Researcher: What surface does this minibinder cover on its target, a JAB domain-containing protein?

Modeller: An exposed strand edge and the neighbouring helices, where aromatic and aliphatic side chains form a patch bordered by acidic ones. Every structure and binding effect we discuss is computed, not measured.

Researcher: The target sequence is: MLAGSTCRPTSGTRTTSKSQWNARSGGDMNLTISQAIRDELHQHAADEAPNECCGVIVFKDGTAERYVRGTNKLASPYRYELEIDPEVWFLEDDGYDLAVFHSHPETEPRPSKTDRELAGLWSGKPFLIYGLALRELRAWKIARDEVEEIELLD

The starting binder is: GRIVVELVFPDVSDPRARSLFYAAKDLVEENGYRVIEPSARIAGGDGPRFYLTIEAVPASEAEAEEEQ

Predicted structure:
């Protein structure tokens, strides 16, 4: 049997293994994050206070599987620049979905003006923000200058 | 000395980032360097960009440090 290159050759893009979660639905997205991972986020924020901390949360099928701590290159209580192992970003090629995380040591867990301006850089990935003083985690989708909150489940 | 190779992308989801990163790493190693901790960084500077950075030192320098 001939599986010629003109029929259906193997795709180099592995579209079924690549993250597509930001393109799937606008208002139906729910994210599930266990207490164990929420505790990791709190601990990272507490460890780095009064500076903002940052990292990446790795999801599979809408459920958080792990949190990878990054380094805030700015070492600032007001802003962050995420530095992290490159392999984390490559997980999207293996079928995982990624969300960007950072903390607000003192203020509400809402996207800053900078977060909104940089949304395209993150390619539509959700922003999860932890308000350390408030002990509150919230998730946001930012697209075309619009901010929508994403529901977090346990 | 140390050298730095940076790959710069418009966002974190460029589908070629993985293959280009490893191609650059291999090239650096083939030319007598040992890669030290690579990193991915998001910075705003002259506009927001995604950087994959490979830092490397000559392999002879790495061996000299072990001798001390």
């Amino acid at each position: 049997m001939l599986a010629g290159s003109t029929c259906r050759p193997t795709s180099g893009t592995r579209t079924t293994s690549k993250s597509q979660w930001n393109a799937r639905s606008g208002g139906d997205m729910n994210l599930t994050i266990s207490q164990a991972i929420r505790d990791e986020l709190h601990q990272h924020a507490a460890d780095e206070a009064p500076n903002e901390c940052c990292g990446v949360i790795v999801f599979k099928d809408g459920t958080a599987e792990r949190y990878v701590r990054g380094t805030n290159k700015l070492a600032s209580p007001y802003r962050y620049e995420l530095e992290i192992d490159p392999e984390v970003w490559f997980l999207e090629d293996d079928g995982y979905d990624l969300a960007v995380f950072h903390s607000h040591p003192e203020t509400e867990p809402r996207p800053s003006k900078t977060d909104r301006e940089l949304a395209g850089l993150w390619s539509g990935k959700p922003f999860l923000i932890y308000g350390l003083a408030l002990r509150e985690l919230r998730a946001w989708k930012i697209a075309r200058d619009e901010v929508e909150e994403i529901e977090l489940l346990d | 000395g140390r050298i730095v190779v940076e790959l710069v992308f418009p966002d974190v989801s460029d589908p070629r980032a993985r293959s280009l990163f490893y191609a650059a790493k291999d090239l650096v190693e083939e030319n007598g360097y040992r890669v030290i901790e690579p990193s991915a960084r998001i910075a705003g500077g002259d506009g927001p960009r995604f950087y994959l950075t490979i830092e490397a030192v000559p392999a002879s320098e790495a061996e000299a440090e072990e001798e001390q």

How do they meet?

Modeller: The binder's second strand pairs with the target's edge, its helix covers target F90, and a loop reaches target L121. The binder has 68 residues, so higher numbers always belong to the target. Each step mutates the template, the best binder so far.

Researcher: Loop residue D11 touches target L121, and strand residue I42 touches L82, L121 and W122. Suppose D11S and I42L are introduced. What happens to binding?

Modeller: Probably little change, so the template stays. L42 trades L121 for W89, S11 only grazes L121, and binder S13 loses its hydrogen bonds. Gains and losses may cancel.

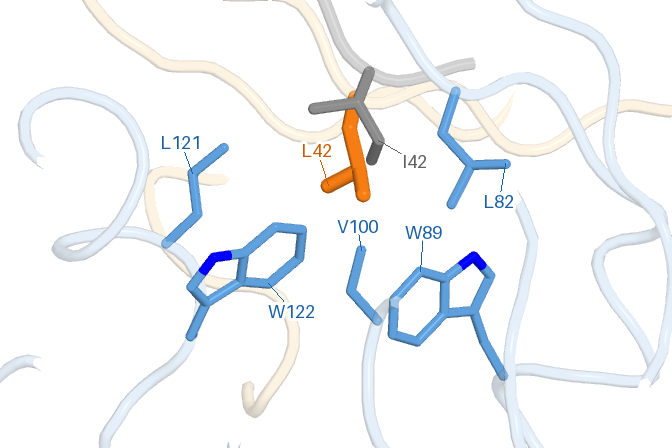
I42L, with the old side chain gray, the new one orange, and target L82, W89, L121 and W122 blue. The close-ups each come from a single predicted structure, whose polar contacts are dashed; the text goes by what most predictions agree on, which may be fewer bonds.

Researcher: Loop residue V12 lies against target W89, W122 and K125, while helix residue A17 grazes F90. What's the effect of V12Y with A17M?

Modeller: Neutral, as predicted. Y12 adds a hydrogen bond to the target's L98 backbone, but binder S13 loses one to S123, perhaps offsetting it. M17 only brushes W89 and F90.

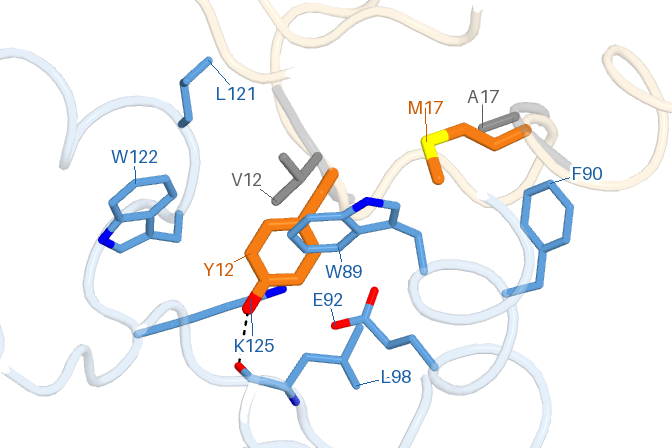
V12Y and A17M with target W89, F90, L98 and W122.

Researcher: Helix residue R18 rests on target F90 and D93 and forms a salt bridge with D94. What does R18L, with V12Q beside W89, do to affinity?

Modeller: Reduces it sharply, in the prediction. No reliable pose emerges, so contacts cannot explain it. Leucine cannot keep the salt bridge, but either mutation could be responsible.

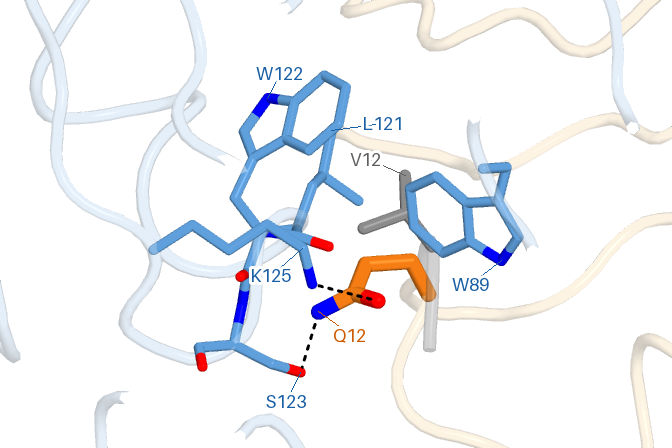
V12Q with target W89, L121, W122 and K125.

Researcher: Suppose V12T and I42L go in, replacing two side chains that touch target W122. What happens?

Modeller: Binding likely improves, and this becomes the template. T12 keeps the backbone hydrogen bond to target L121, and its hydroxyl adds another to that backbone. L42 reaches W89 while retaining L121. Both may help, though this step cannot separate them.

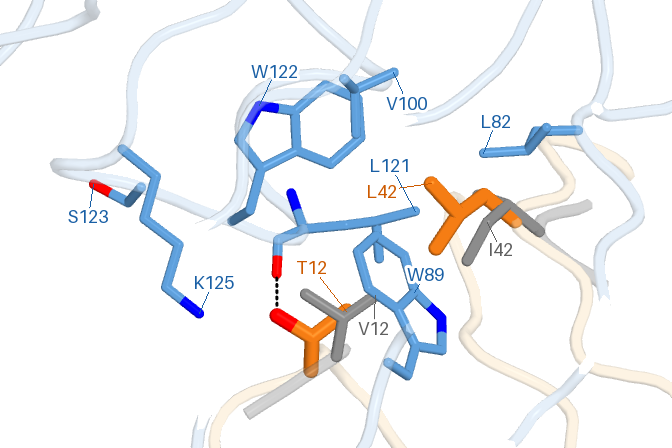
V12T and I42L with target L82, W89, L121 and W122.

Researcher: Strand residue A40 pairs with the backbone of target I84 and touches P86. What's the effect of A40Y?

Modeller: Strongly negative, as modelled. Y40 reaches W89 and hydrogen-bonds to it, but the I84 backbone bond disappears and the binder shifts. The ring probably pushes the paired strands apart.

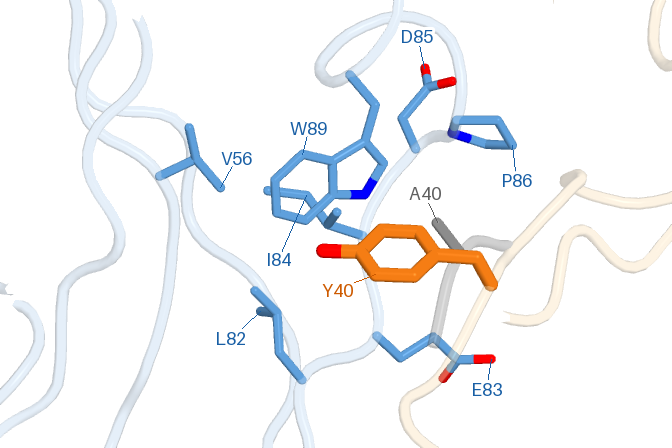
A40Y with target I84, P86 and W89, the old binder overlaid on the new pose.

Researcher: Next to that alanine, S39 hydrogen-bonds to target E83. What do S39F and A40H do to affinity?

Modeller: They greatly reduce predicted affinity. The binder moves, F39 skims I84 and P86, and H40 meets E83. Backbone bonds to both I84 and L82 go, suggesting that added bulk disrupts the strand pairing.

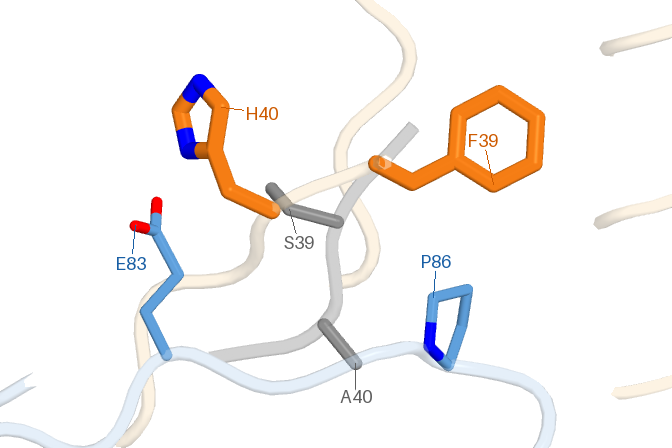
S39F and A40H with target E83 and P86, the old binder overlaid on the new pose.

Researcher: Loop residue P48 sits on target L121. Suppose P48R comes with A40M, beside P86. What happens?

Modeller: Binding probably weakens. M40 keeps the backbone bond and reaches W89 and W122, but binder L42 stops packing against L82, and R48 hardly meets L121. Methionine may crowd its neighbour, or the proline may be missed.

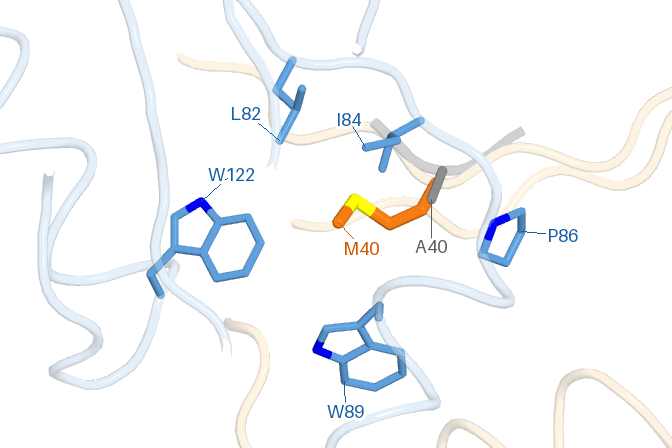
A40M with target L82, I84, P86, W89 and W122.

Researcher: Helix residue F21 spans target P86 and F90, and strand residue R41 touches E83. What's the effect of F21V with R41N?

Modeller: Negative, by prediction. N41 still touches E83, but V21 misses P86, the pose shifts, and binder Y22 leaves F90. Thinner packing under the helix is a plausible cause.

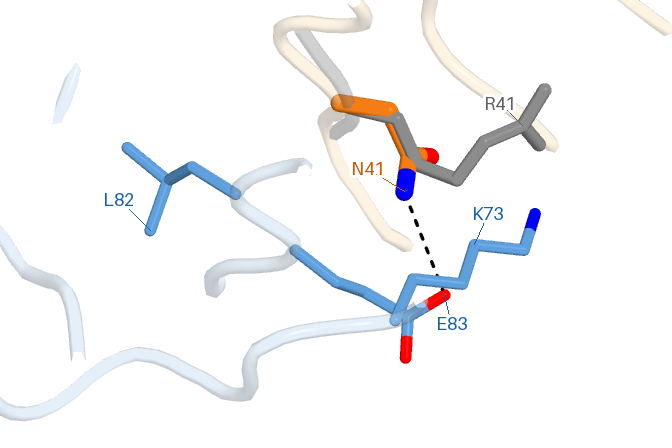
R41N with target K73, L82 and E83.

Researcher: D11 leans on target L121, and A40 on P86. What do D11Q and A40V do to affinity?

Modeller: They are expected to reduce it. V40 keeps the strand pairing and adds packing with I84 and W89, but Q11 only skirts L121 and binder R41 loses E83. Even valine may be too large, though its effect is not isolated.

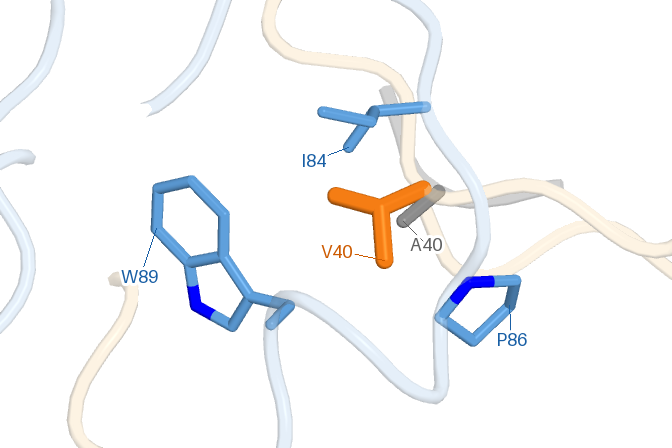
A40V with target I84, P86 and W89.

Researcher: T12 touches target W89 and bonds to L121, which R49 on the third strand grazes. Suppose T12K and R49E are introduced. What happens?

Modeller: Binding probably weakens a great deal. There is no dependable pose to inspect. Losing the threonine hydroxyl could matter, as could reversing the charge at 49.

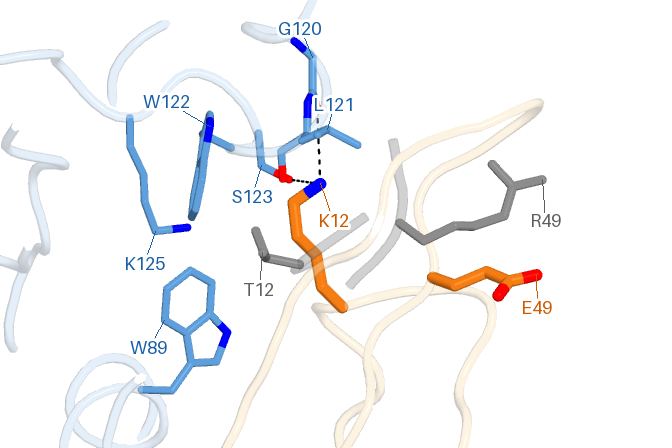
T12K and R49E with target W89, L121, W122 and K125.

Researcher: Neither the binder's terminal G1 nor its helix residue S19 steadily touches the target. What's the effect of G1Q with S19E?

Modeller: Positive, as computed, and both join the template. Neither new residue makes a lasting contact, so the interface does not explain the gain.

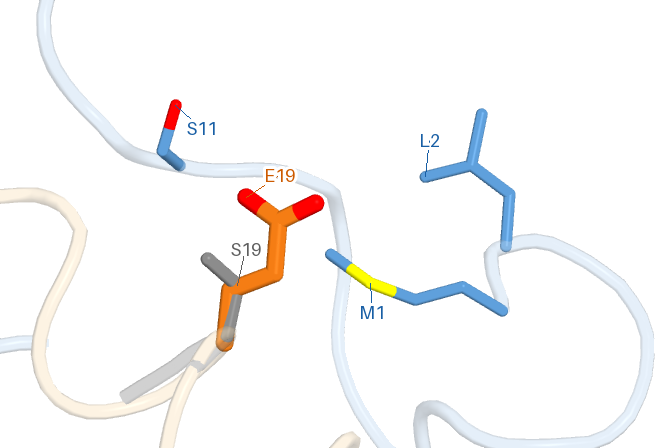
S19E with target M1, L2 and S11, the old binder overlaid on the new pose.

Researcher: S39 lies against target E83, and L52 on the third strand against F90. What do S39Q and L52R do to affinity?

Modeller: Predicted affinity falls steeply. Q39 bonds to the I84 backbone and R52 still meets F90, but the binder shifts and T12 loses its side-chain bond to L121. A charge may be poorly suited to that hydrophobic patch.

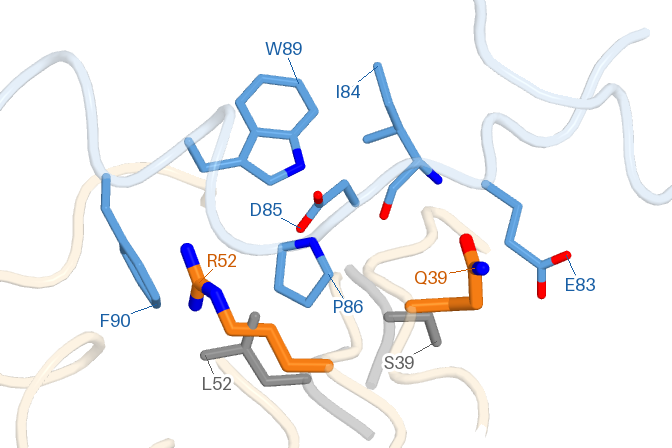
S39Q and L52R with target E83, I84, W89 and F90.

Researcher: Suppose T12V alone restores valine where threonine touches target W89 and bonds to L121. What happens?

Modeller: Binding likely becomes much weaker. V12 contacts W89, L121 and W122 and keeps the backbone-to-backbone bond, but has no hydroxyl. Since the two side chains are similar in shape, this points to the hydroxyl's bond with L121.

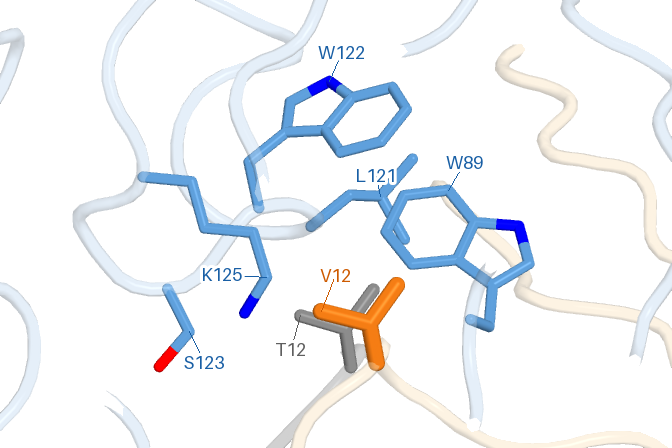
T12V with target W89, L121 and W122.

Researcher: On the pairing strand, S39 touches target E83 and A43 touches E81. What's the effect of S39A with A43L?

Modeller: Very negative, in the prediction. Both keep their partners, but the pose changes and binder T12 loses its packing on L121. Greasier side chains may suit this acidic edge poorly, though the contacts give no clear cause.

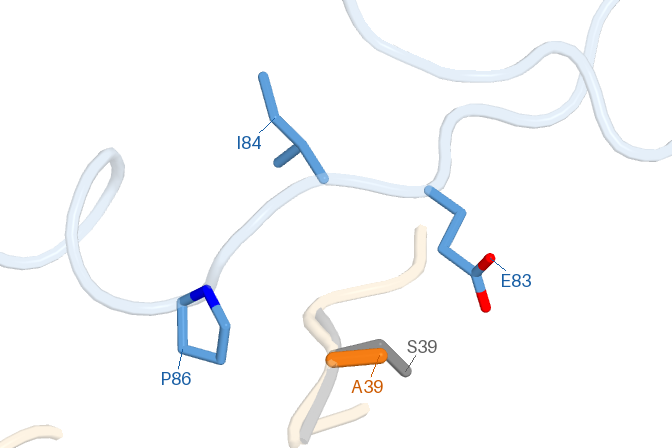
S39A with target E83, I84 and P86.

Researcher: A17, on the helix, only just reaches target F90. What does A17L do to affinity?

Modeller: Raises it, as modelled, and the mutation enters the template. L17 lightly touches W89 and F90, and binder L42 gains V100. Leucine may settle the surrounding packing, but methionine makes similar contacts without a gain alongside V12Y, so the reason is uncertain.

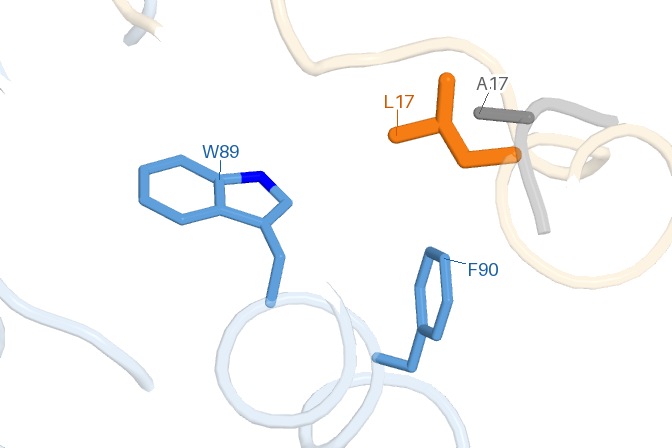
A17L with target W89 and F90.

Researcher: Helix residue N31 has no stable target contact. Suppose N31R goes in. What happens?

Modeller: Probably little change in binding, and the template keeps N31. R31 also stays clear of the target, which likely explains it. Elsewhere, binder A40 gains W89 while L52 loses F90.

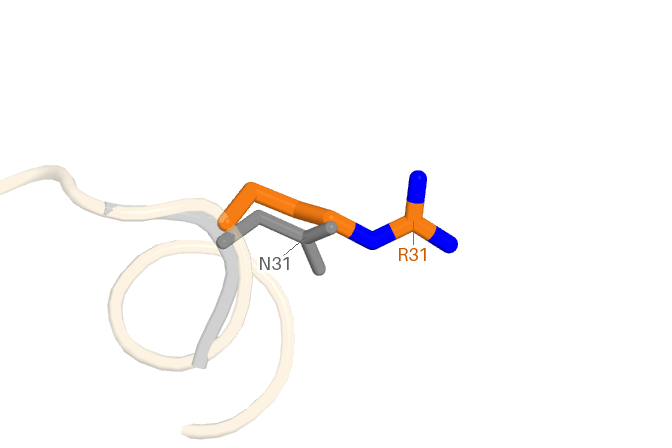
N31R with the old binder overlaid on the new pose and no target residue near enough to draw.

Researcher: L42 nestles among target L82, W89, V100, L121 and W122. What's the effect of L42F?

Modeller: Strongly negative, by prediction. F42 keeps the L82 backbone bond and most neighbours but loses V100, and binder A43 leaves E81. The flat, larger ring probably fits this pocket less well than a branched aliphatic chain.

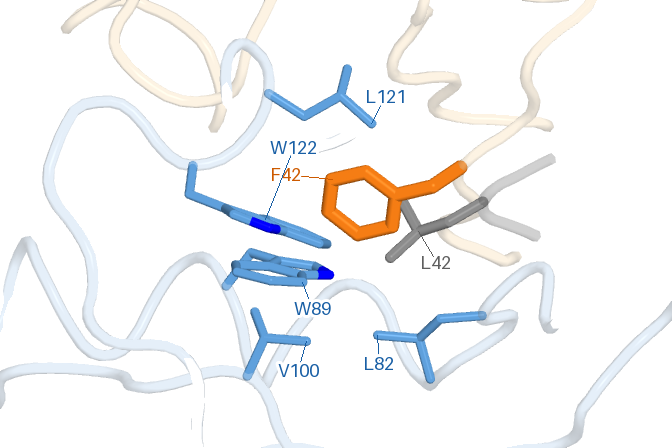
L42F with target L82, W89, V100, L121 and W122.

Researcher: P48 rests on target L121, and F50 on the third strand rests on W89. What do P48I and F50I do to affinity?

Modeller: They are predicted to reduce it greatly. Both isoleucines keep those partners, but binder T12 loses its hydrogen bonds to L121, and D11 its contact there. Reshaped packing seems to dislodge the neighbouring loop.

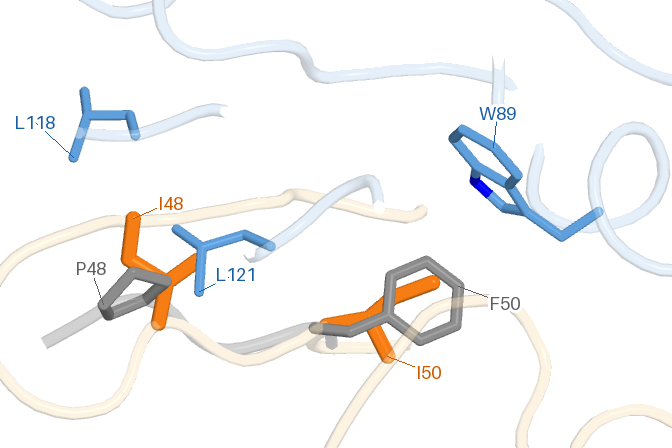
P48I and F50I with target W89, L118 and L121, the old binder overlaid on the new pose.

Researcher: R41 now brushes target L82 and E83, and L42 fills the pocket beside W89. Suppose R41P and L42A are introduced. What happens?

Modeller: Binding probably weakens severely. A42 keeps only its backbone bond to L82, P41 makes glancing contacts, and the binder shifts, losing the bond from G44 to E81. An emptied pocket and a proline-distorted strand could each contribute.

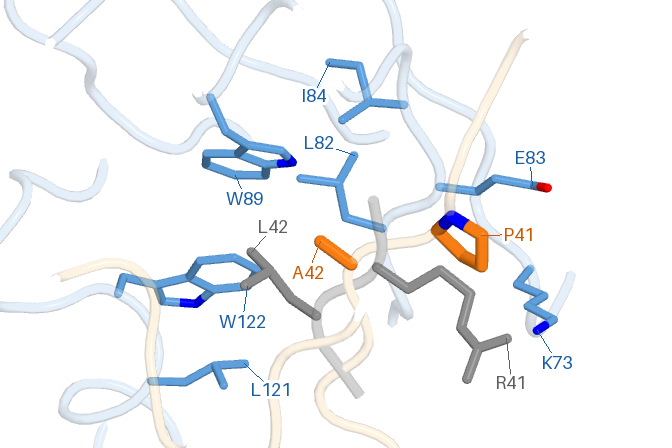
R41P and L42A with target L82, E83, W89 and W122.

Researcher: Which design comes out best?

Modeller: The template carrying G1Q, V12T, A17L, S19E and I42L. It is predicted to bind far better than the start, with a confidently modelled interface. Its sequence is: QRIVVELVFPDTSDPRLRELFYAAKDLVEENGYRVIEPSARLAGGDGPRFYLTIEAVPASEAEAEEEQ

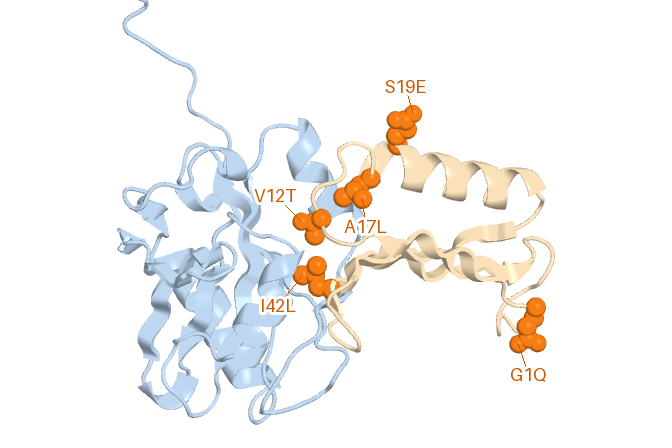
The final complex, with the target pale blue, the binder pale orange and the mutated side chains as orange spheres.

Researcher: So what does this target want from a binder?

Modeller: The predictions favor a strand paired closely with the target's edge, through backbone bonds from A40 to I84 and from L42 to L82. Binder position 40 does best small, and 42 suits a branched aliphatic residue such as leucine, filling the pocket lined by W89, V100, L121 and W122. At 12 they favor threonine, whose hydroxyl bonds to the L121 backbone, and at 17 leucine over alanine.

Around these, the favored design keeps hydrophobic cover: F21 and L52 on target F90, F50 on W89, and P48 on L121. At the acidic border, R18 pairs with D94 and Y22 bonds to E87, while small S39 and A43 lie against E83 and E81. Support for these positions comes only from contacts or paired mutations.

The predictions argue against bulk at 40, an aromatic ring at 42 and loss of the threonine at 12. Less directly, they discourage proline in the pairing strand, a shrunken 21 or 42, and a charge at 52. Extra side-chain contacts are not expected to make up for broken backbone pairing.